# Mutations at the interface between an antibody Fv and an actinomycete ferredoxin

The target is a ferredoxin from Actinomycetes, a member of a family of small iron–sulfur electron carriers. The site considered here consists mostly of loops, flanked by parts of helices and strands.

Target sequence: MGDRWQVEVDRGVCIGSGMCVNHAPDGFVLDSARQSHPRTPQSDANEPTLTAAEGCPVEAILITLATTGEPVFPPEE

Starting antibody Fv: VH: EVQLVQSGAEVKKPGSSVKVSCKASGGTFIVQIASWVRQAPGQGLEWMGGIIEHKGTTNYAQKFQGRVTITADESTSTAYMELSSLRSEDTAVYYCARMFFTPVSYIVSWGQGTLVTVSS VL: NFMLTQPHSVSESPGKTVTISCTRSSGRFRKQTAYWYQQRPGSAPTTVIYRADKRASGVPDRFSGSIDSSSNSASLTISGLKTEDEADYYCQSHDFRRFIAVFGGGTKLTVL

A model of the two together, with the target as the first chain:
């Protein structure tokens, strides 16, 4: 249980390496253009999704709290 | 192991252009980002710009905006940097630095450098 | 844009430990974006550390890297210094959302 997350992949930043799908195969999929997408736009908070976001070498994954919009990843500067 | 080989040294006159190539070989990779970095004599490393090769997305350091063009040819695994309106201050070694990605890892490799001398 | 600040030079004796700092002027210095390069005289740079604390292939384990969030800085630490470590060292950080990169000014390491 816990927070609900809104998960987005920034298309302008995404390079299509496949690392997010490797870290969180239940949360992400690559399309035929090698663009990563969340499988669903919202999900319960989960460690594989955070690991994928933290492990993305180009920081293309954005996670916010679904209820408030507050950033989960990347953290505010 | 990925090897980056750059084109040879060039001597140019002020006002002309130079185009440097950077060919990658010796590996299998899914995605590449190529950056161009220069180093004037006795100076540090200076980022000029980069390209996300399969997307064609580019951006350039403000100092070089309007004078630099970075392109890539995926079929030959070659990135290019063209610098126009050359001045004596553009005398430097020009390096390509490329990031190579797989689903599980990535590496950063450097070319050997290309000396460009701009003299009257 | 942001700046990365390194000391101009550091020196230390063989067998000792040195730490080279790299402070980012604005925006959080995240480990995903922190890189260290070694450049020996007359040679191209080579990658030493990527993602703040991971050694590139072939780099001895006496090289290590870290991020300190409170000072907004990255550090390169070299233990068991050898004369072959004498080189210039550059830190780099990216802002991938704006697709820019910045190098520090470089640090000359002398092993005396």
């Amino acid at each position: 249980m816990g927070d609900r997350w809104q998960v987005e992949v920034d298309r302008g930043v995404c390079i299509g390496s496949g690392m997010c799908v490797n870290h969180a195969p239940d949360g992400f999929v690559l399309d035929s253009a090698r663009q990563s997408h969340p499988r669903t736009p919202q999900s319960d908070a989960n460690e594989p999704t955070l690991t994928a976001a933290e492990g993305c070498p180009v920081e293309a994954i954005l996670i916010t709290l679904a209820t408030t919009g507050e950033p989960v990843f990347p953290p505010e500067e | 192991e990925v090897q980056l080989v750059q084109s040879g040294a060039e001597v140019k006159k002020p006002g002309s252009s130079v185009k440097v190539s950077c060919k990658a070989s010796g590996g299998t990779f899914i995605v590449q980002i190529a950056s161009w970095v220069r180093q004037a004599p006795g100076q540090g490393l200076e980022w000029m710009g980069g390209i996300i090769e399969h997307k064609g997305t580019t951006n350039y350091a403000q100092k070089f905006q309007g004078r630099v063009t970075i392109t890539a040819d995926e079929s030959t695994s070659t990135a290019y940097m063209e610098l126009s309106s050359l001045r004596s201050e553009d005398t430097a070694v020009y390096y390509c630095a490329r990031m190579f990605f797989t689903p599980v890892s990535y590496i950063v490799s450097w070319g050997q450098g290309t000396l460009v001398t701009v003299s009257s | 844009n942001f700046m990365l600040t390194q000391p101009h030079s550091v020196s230390e004796s063989p067998g000792k430990t040195v730490t080279i700092s790299c402070t980012r002027s604005s925006g959080r210095f995240r480990k995903q974006t922190a890189y260290w390069y070694q450049q020996r005289p007359g040679s191209a740079p080579t990658t030493v550390i990527y993602r703040a604390d991971k050694r590139a292939s072939g780099v001895p384990d006496r090289f290590s890297g870290s991020i300190d969030s409170s000072s907004n800085s990255a550090s390169l630490t070299i233990s068991g210094l050898k004369t072959e470590d004498e080189a210039d060292y550059y830190c780099q950080s990216h802002d991938f959302r704006r697709f820019i990169a910045v190098f520090g000014g470089g640090t000359k390491l002398t092993v005396l």

Residues are numbered sequentially along each chain, without an antibody numbering scheme. Every structure and every effect on binding described here is computed rather than measured.

## The heavy-chain loops and CDR-L3

The first trial puts proline in place of heavy Ile33, tyrosine in place of heavy Ser105 and aspartate in place of light Phe96, and the predicted result is a loss of binding relative to the start. Neither design is placed reliably on the target, so contacts cannot explain the difference.

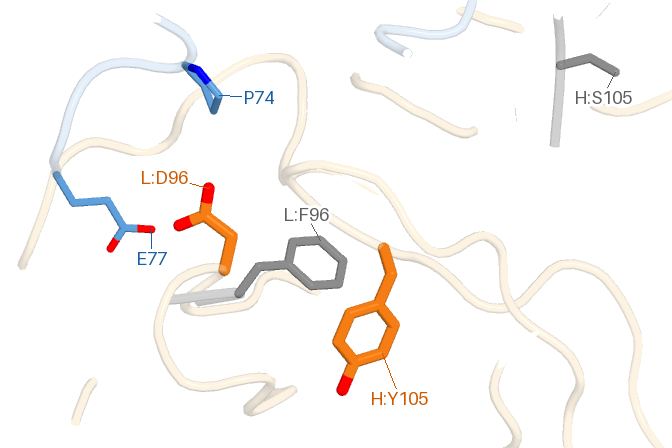
Light Phe96 to aspartate and heavy Ser105 to tyrosine are shown with target Pro74 and Glu77, the old binder laid onto the new pose, with old side chains gray, new ones orange and target residues blue. Here and below, any dashes link polar atoms that lie close in one sampled model; the discussion ignores those that don't recur across predictions.

Histidine in place of heavy Phe101 reduces predicted binding relative to the running best, still the starting design. This CDR-H3 ring becomes smaller and more polar, but its surroundings are uncertain in both models.

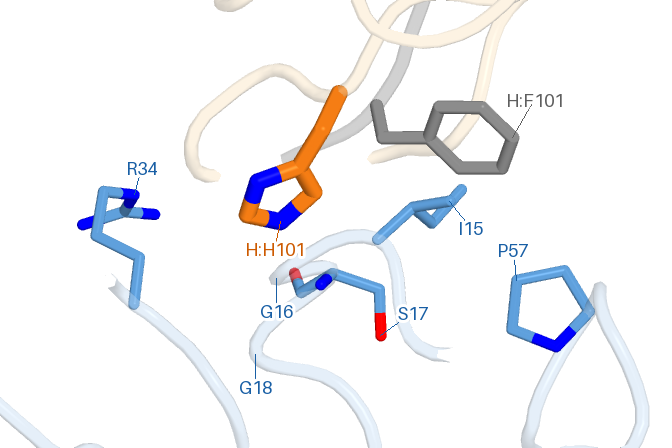
Heavy Phe101 to histidine is shown with target Ile15, Gly16, Ser17, Gly18, Arg34 and Pro57.

Proline in place of heavy Thr58, in CDR-H2, is neutral for modelled binding. The antibody still has no settled orientation, and the mutation is set aside.

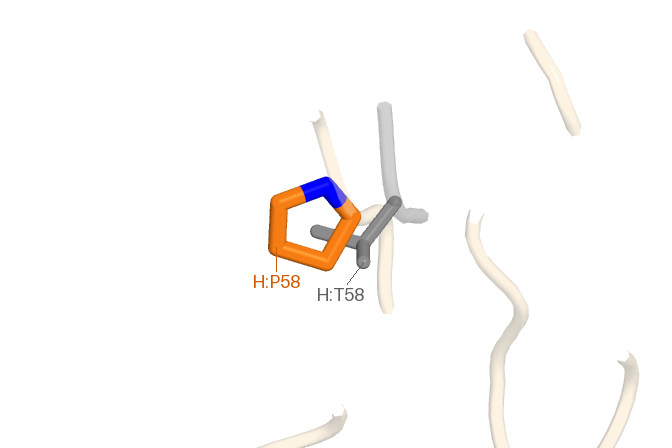
Heavy Thr58 to proline is shown, with no target residue near enough to draw.

With threonine in place of heavy Ile30, glycine in place of heavy Ile107 and tyrosine in place of light Phe96, the prediction is a gain in binding. A defined complex now emerges. In CDR-L3, light Tyr96 lies against target Pro57 and Val58 and hydrogen-bonds to the backbone of that proline. In CDR-H1, heavy Thr30 grazes target Gly16, Ser17 and Arg34. Heavy Gly107 makes no lasting contact, although glycine may allow CDR-H3 a different shape. The contributions cannot be separated, and all three mutations enter the running best.

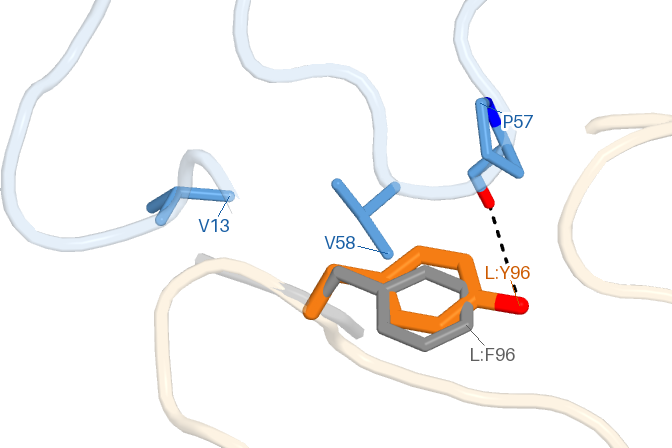
Light Phe96 to tyrosine is shown with target Val13, Pro57 and Val58.

Tried on this background, proline in place of heavy Thr58 improves predicted binding and is carried forward. Neither residue engages the target, but the backbone of heavy Thr30 gains a hydrogen bond to target Arg34. Proline restricts backbone motion, so an indirect effect on loop shape is plausible. Its earlier neutrality suggests that the benefit depends on the rest of the design.

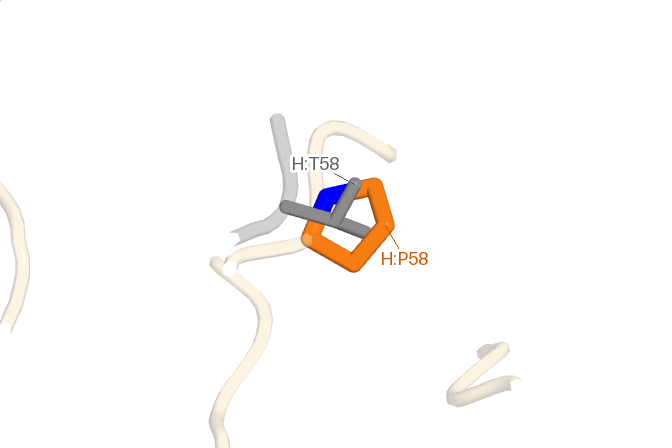
Heavy Thr58 to proline is shown, with no target residue within drawing range.

Serine in place of heavy Ala34 is of no real consequence for computed binding. This CDR-H1 position has no stable target contact with or without the hydroxyl, and alanine stays.

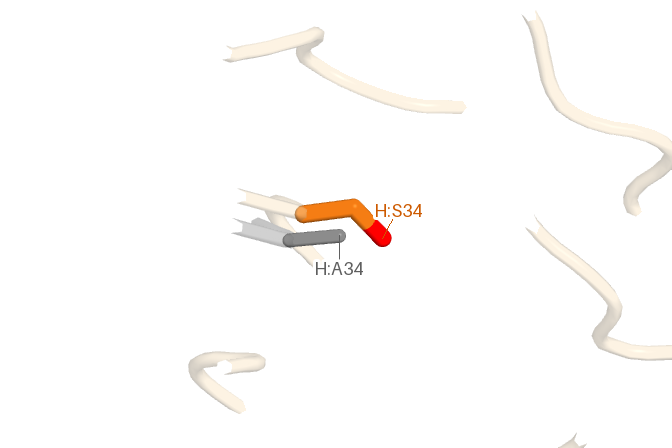
Heavy Ala34 to serine is shown, with no target residue close enough to appear.

## CDR-L3 beside target Pro57 and Val58

For alanine in place of light Tyr96, the predicted result is a loss of binding. Alanine still touches target Val58, but the ring and its hydrogen bond to the target Pro57 backbone are gone. A new hydrogen bond between light Gln32 and target Glu59 apparently does not compensate.

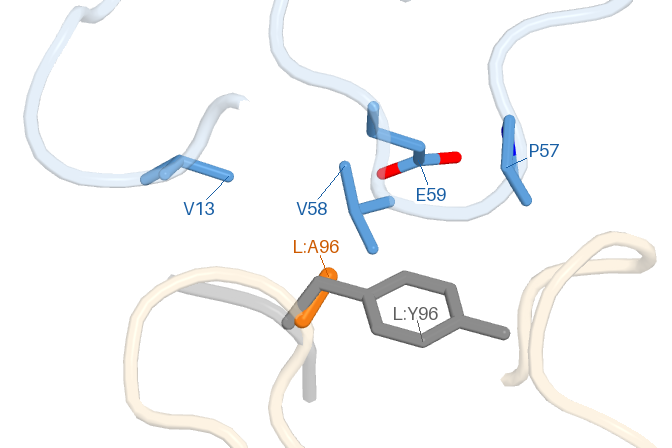
Light Tyr96 to alanine is shown with target Val13, Pro57, Val58 and Glu59.

Phenylalanine in place of light Tyr96 does essentially nothing to predicted binding. Like alanine, it keeps the contact with target Val58 and gives up the hydrogen bond. Together, the two trials suggest that aromatic bulk matters here more than the hydroxyl. Tyrosine remains in the running best.

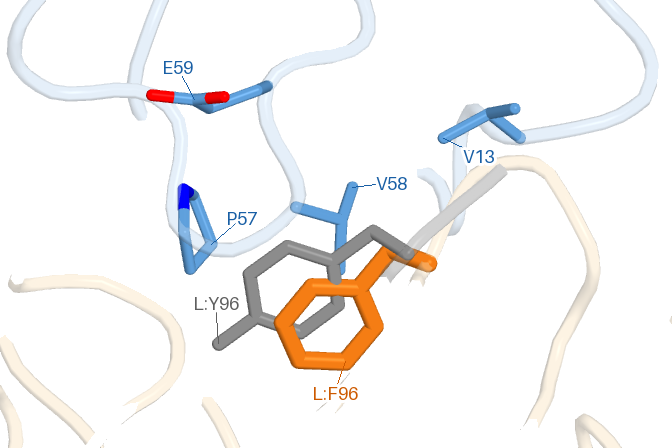
Light Tyr96 to phenylalanine is shown with target Val13, Pro57, Val58 and Glu59.

## The heavy chain around target Met19 and Arg34

Alanine in place of heavy Met99 is neutral for modelled binding and is not kept. Neither side chain at this CDR-H3 position has a persistent target contact, which probably explains why shortening is tolerated.

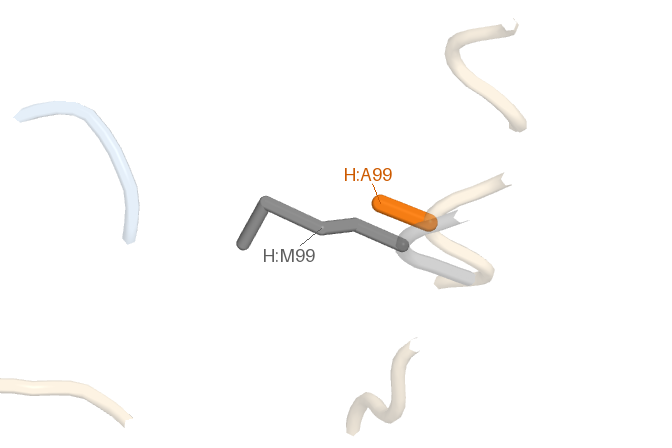
Heavy Met99 to alanine is shown, with no target residue near enough to draw.

With tyrosine in place of heavy Ser105, predicted binding is on a par with the running best. The large ring only brushes target Met19, as serine does, so the extra bulk seems to add no useful packing. Serine stays.

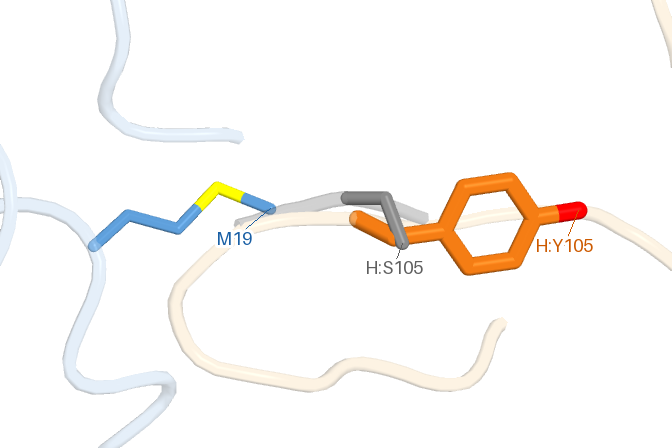
Heavy Ser105 to tyrosine is shown with target Met19.

Isoleucine in place of heavy Thr30, arginine in place of heavy His54 and serine in place of heavy Val104 together reduce predicted binding. Heavy position 30 trades its backbone hydrogen bond to target Arg34 for packing. Heavy Arg54 rests against that arginine, as histidine does, and adds a hydrogen bond to the target Ala33 backbone, but it also brings like charges together. The salt bridge from heavy framework Glu74 to target Arg34 disappears, while heavy position 104 stays at the fringe of target Met19 and Asn22. Disturbed electrostatics are a likely cause, though no mutation is isolated.

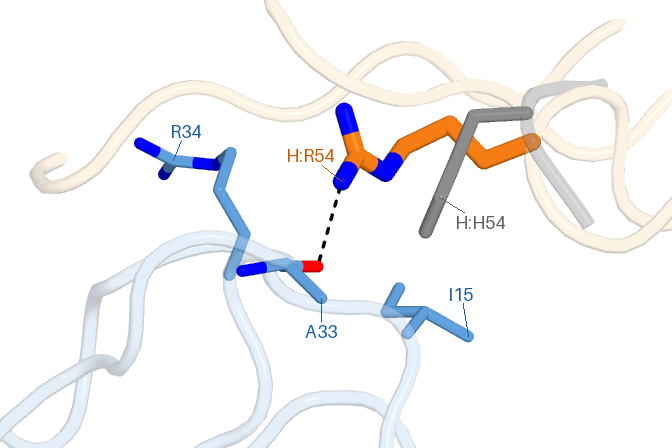
Heavy His54 to arginine is shown with target Ile15, Ala33 and Arg34.

## The light-chain arginines and CDR-H3

The combination of threonine in place of light Arg28, valine in place of light Arg30 and tyrosine in place of light Arg97 is a large loss for predicted binding. In the running best, light Arg28 contacts target Glu77, and light Arg30 forms a salt bridge with target Glu59 while resting against target Pro74. Light Arg97 pairs with target Asp10, lies against target Val13 and hydrogen-bonds to the target Glu59 backbone. The variant has no dependable placement, plausibly because this acidic surface loses its positive partners all at once.

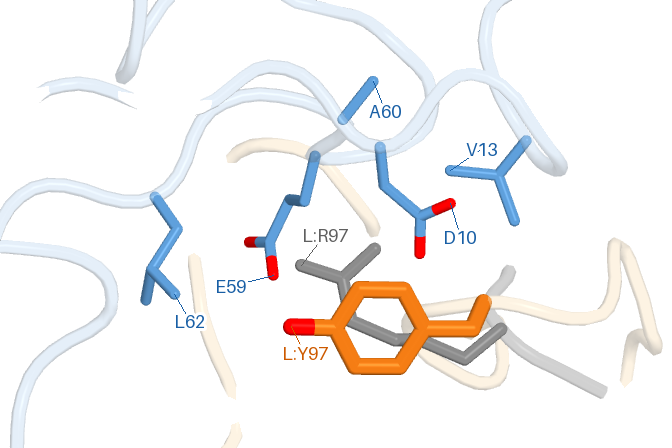
Light Arg97 to tyrosine is shown with target Asp10, Val13, Glu59, Ala60 and Leu62.

When histidine in place of heavy Phe101 is examined again, the result is a large drop in predicted binding. Phenylalanine sits against target Ile15, Ser17 and Pro57, whereas the histidine variant cannot be positioned with confidence. This largely nonpolar patch appears to need a hydrophobic ring, consistent with histidine faring worse on both backgrounds.

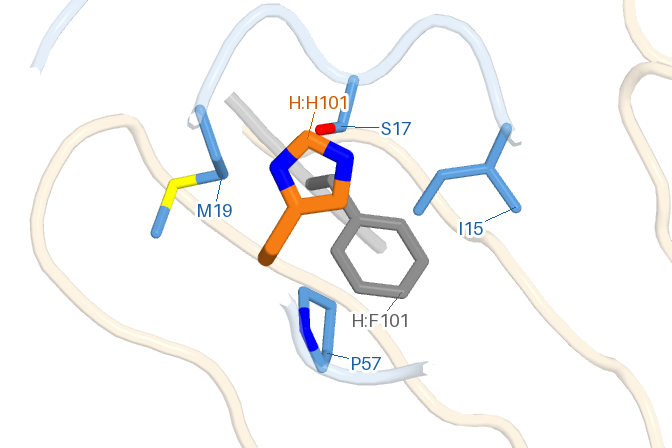
Heavy Phe101 to histidine is shown with target Ile15, Ser17, Met19 and Pro57.

Glycine in place of light Arg97 weakens modelled binding. The salt bridge to target Asp10 and the hydrogen bond to target Glu59 vanish, leaving a faint contact with target Val13. Light Arg30 also leaves target Pro74, and light Tyr96 loses its hydrogen bond. The long side chain may therefore help seat the light chain as well as supplying contacts of its own.

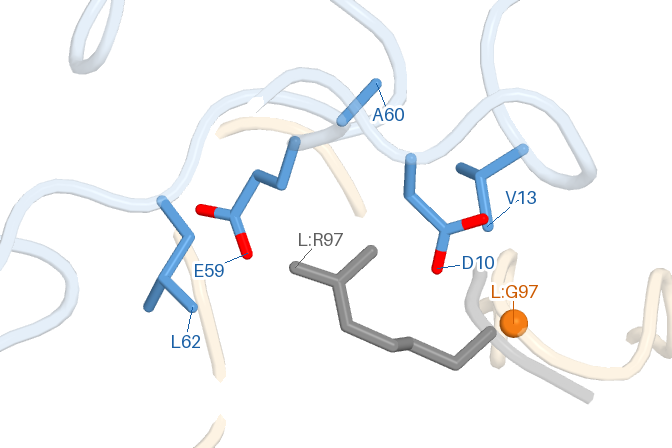
Light Arg97 to glycine is shown with target Asp10, Val13, Glu59, Ala60 and Leu62.

Methionine in place of heavy Tyr106 is a large gain for predicted binding and joins the running best. Its own contacts do not explain this, since tyrosine presses against target Met19 and Pro57 while methionine scarcely reaches the former. Elsewhere, heavy Val31 gains packing with target Ser17, and heavy Pro103 with target Gly18, although light Arg30 loses target Pro74 and light Tyr96 its hydrogen bond. A slimmer, flexible side chain may let the heavy chain settle closer to the target loop.

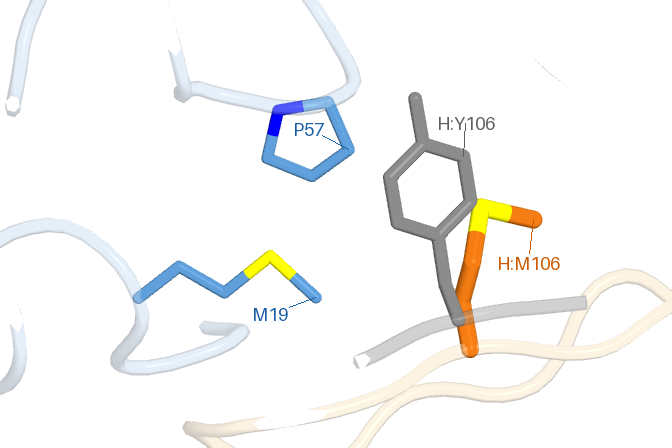
Heavy Tyr106 to methionine is shown with target Met19 and Pro57.

## The target loop around Ile15

For isoleucine in place of heavy Val31, the computed result is a loss of binding. Valine fits against target Ile15, Gly16 and Ser17. Isoleucine exchanges the last of these for target Arg34, and light Arg30 regains target Pro74. The extra carbon may be too much for a close fit against the loop.

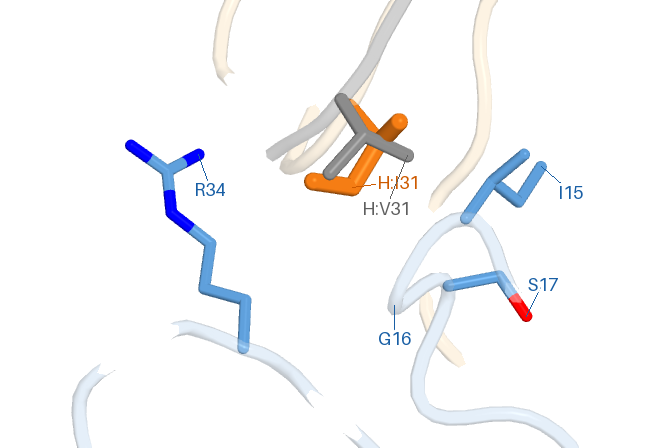
Heavy Val31 to isoleucine is shown with target Ile15, Gly16, Ser17 and Arg34.

Glutamine in place of heavy Val31, tyrosine in place of heavy Lys55 and methionine in place of light Arg97 sharply reduce predicted binding, leaving no well-defined complex. The mutations put a polar group where valine packs, remove the lysine that hydrogen-bonds to the backbone of target Arg11 and Cys14, and replace an arginine that now contacts only target Val13. Any of them could contribute.

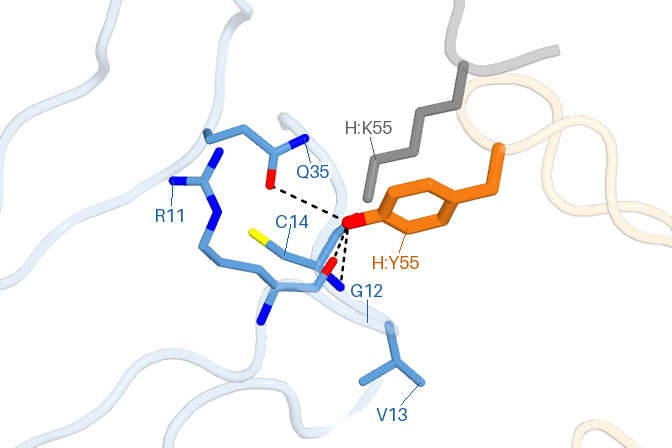
Heavy Lys55 to tyrosine is shown with target Arg11, Gly12, Val13, Cys14 and Gln35.

## The interface as a whole

The best design overall carries heavy Thr30, Pro58, Met106 and Gly107, together with light Tyr96. It is predicted to bind far better than the start, with moderate confidence in the modelled interface.

Final sequence: VH: EVQLVQSGAEVKKPGSSVKVSCKASGGTFTVQIASWVRQAPGQGLEWMGGIIEHKGTPNYAQKFQGRVTITADESTSTAYMELSSLRSEDTAVYYCARMFFTPVSMGVSWGQGTLVTVSS VL: NFMLTQPHSVSESPGKTVTISCTRSSGRFRKQTAYWYQQRPGSAPTTVIYRADKRASGVPDRFSGSIDSSSNSASLTISGLKTEDEADYYCQSHDYRRFIAVFGGGTKLTVL

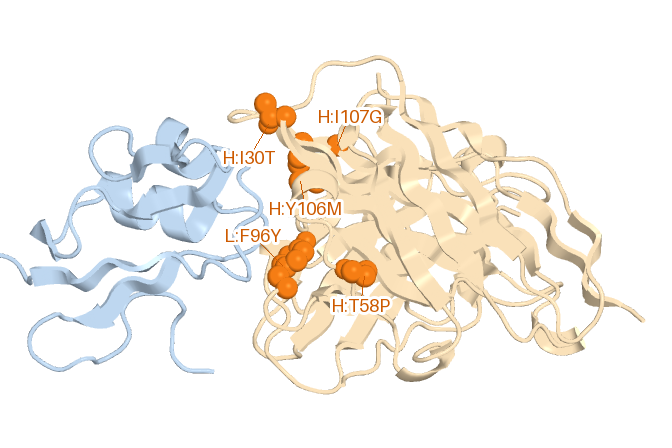
The final complex is shown with the target pale blue, the binder pale orange and side chains that differ from the start as orange spheres.

The predictions favor nonpolar packing on the target loop from Ile15 to Gly18, supplied by heavy Val31, Ile33, Ile52, Phe101 and Pro103, with methionine preferred to tyrosine at heavy position 106. They also favor an aromatic ring at light position 96 against target Val58, and light-chain arginines facing the acidic surface, with light Arg30 at target Glu59 and light Arg97 at target Val13.

Polar contacts complete the modelled interface, though they are not tested singly. Heavy Glu74, heavy His54 and the heavy Thr30 backbone surround target Arg34, while heavy Lys55, light Gln32 and light Arg51 hydrogen-bond to the target backbone. The predictions disfavor histidine at heavy position 101, side chains larger than valine at heavy position 31, truncation of light position 96 or 97, wholesale removal of these light-chain arginines and, less certainly, added positive charge beside target Arg34.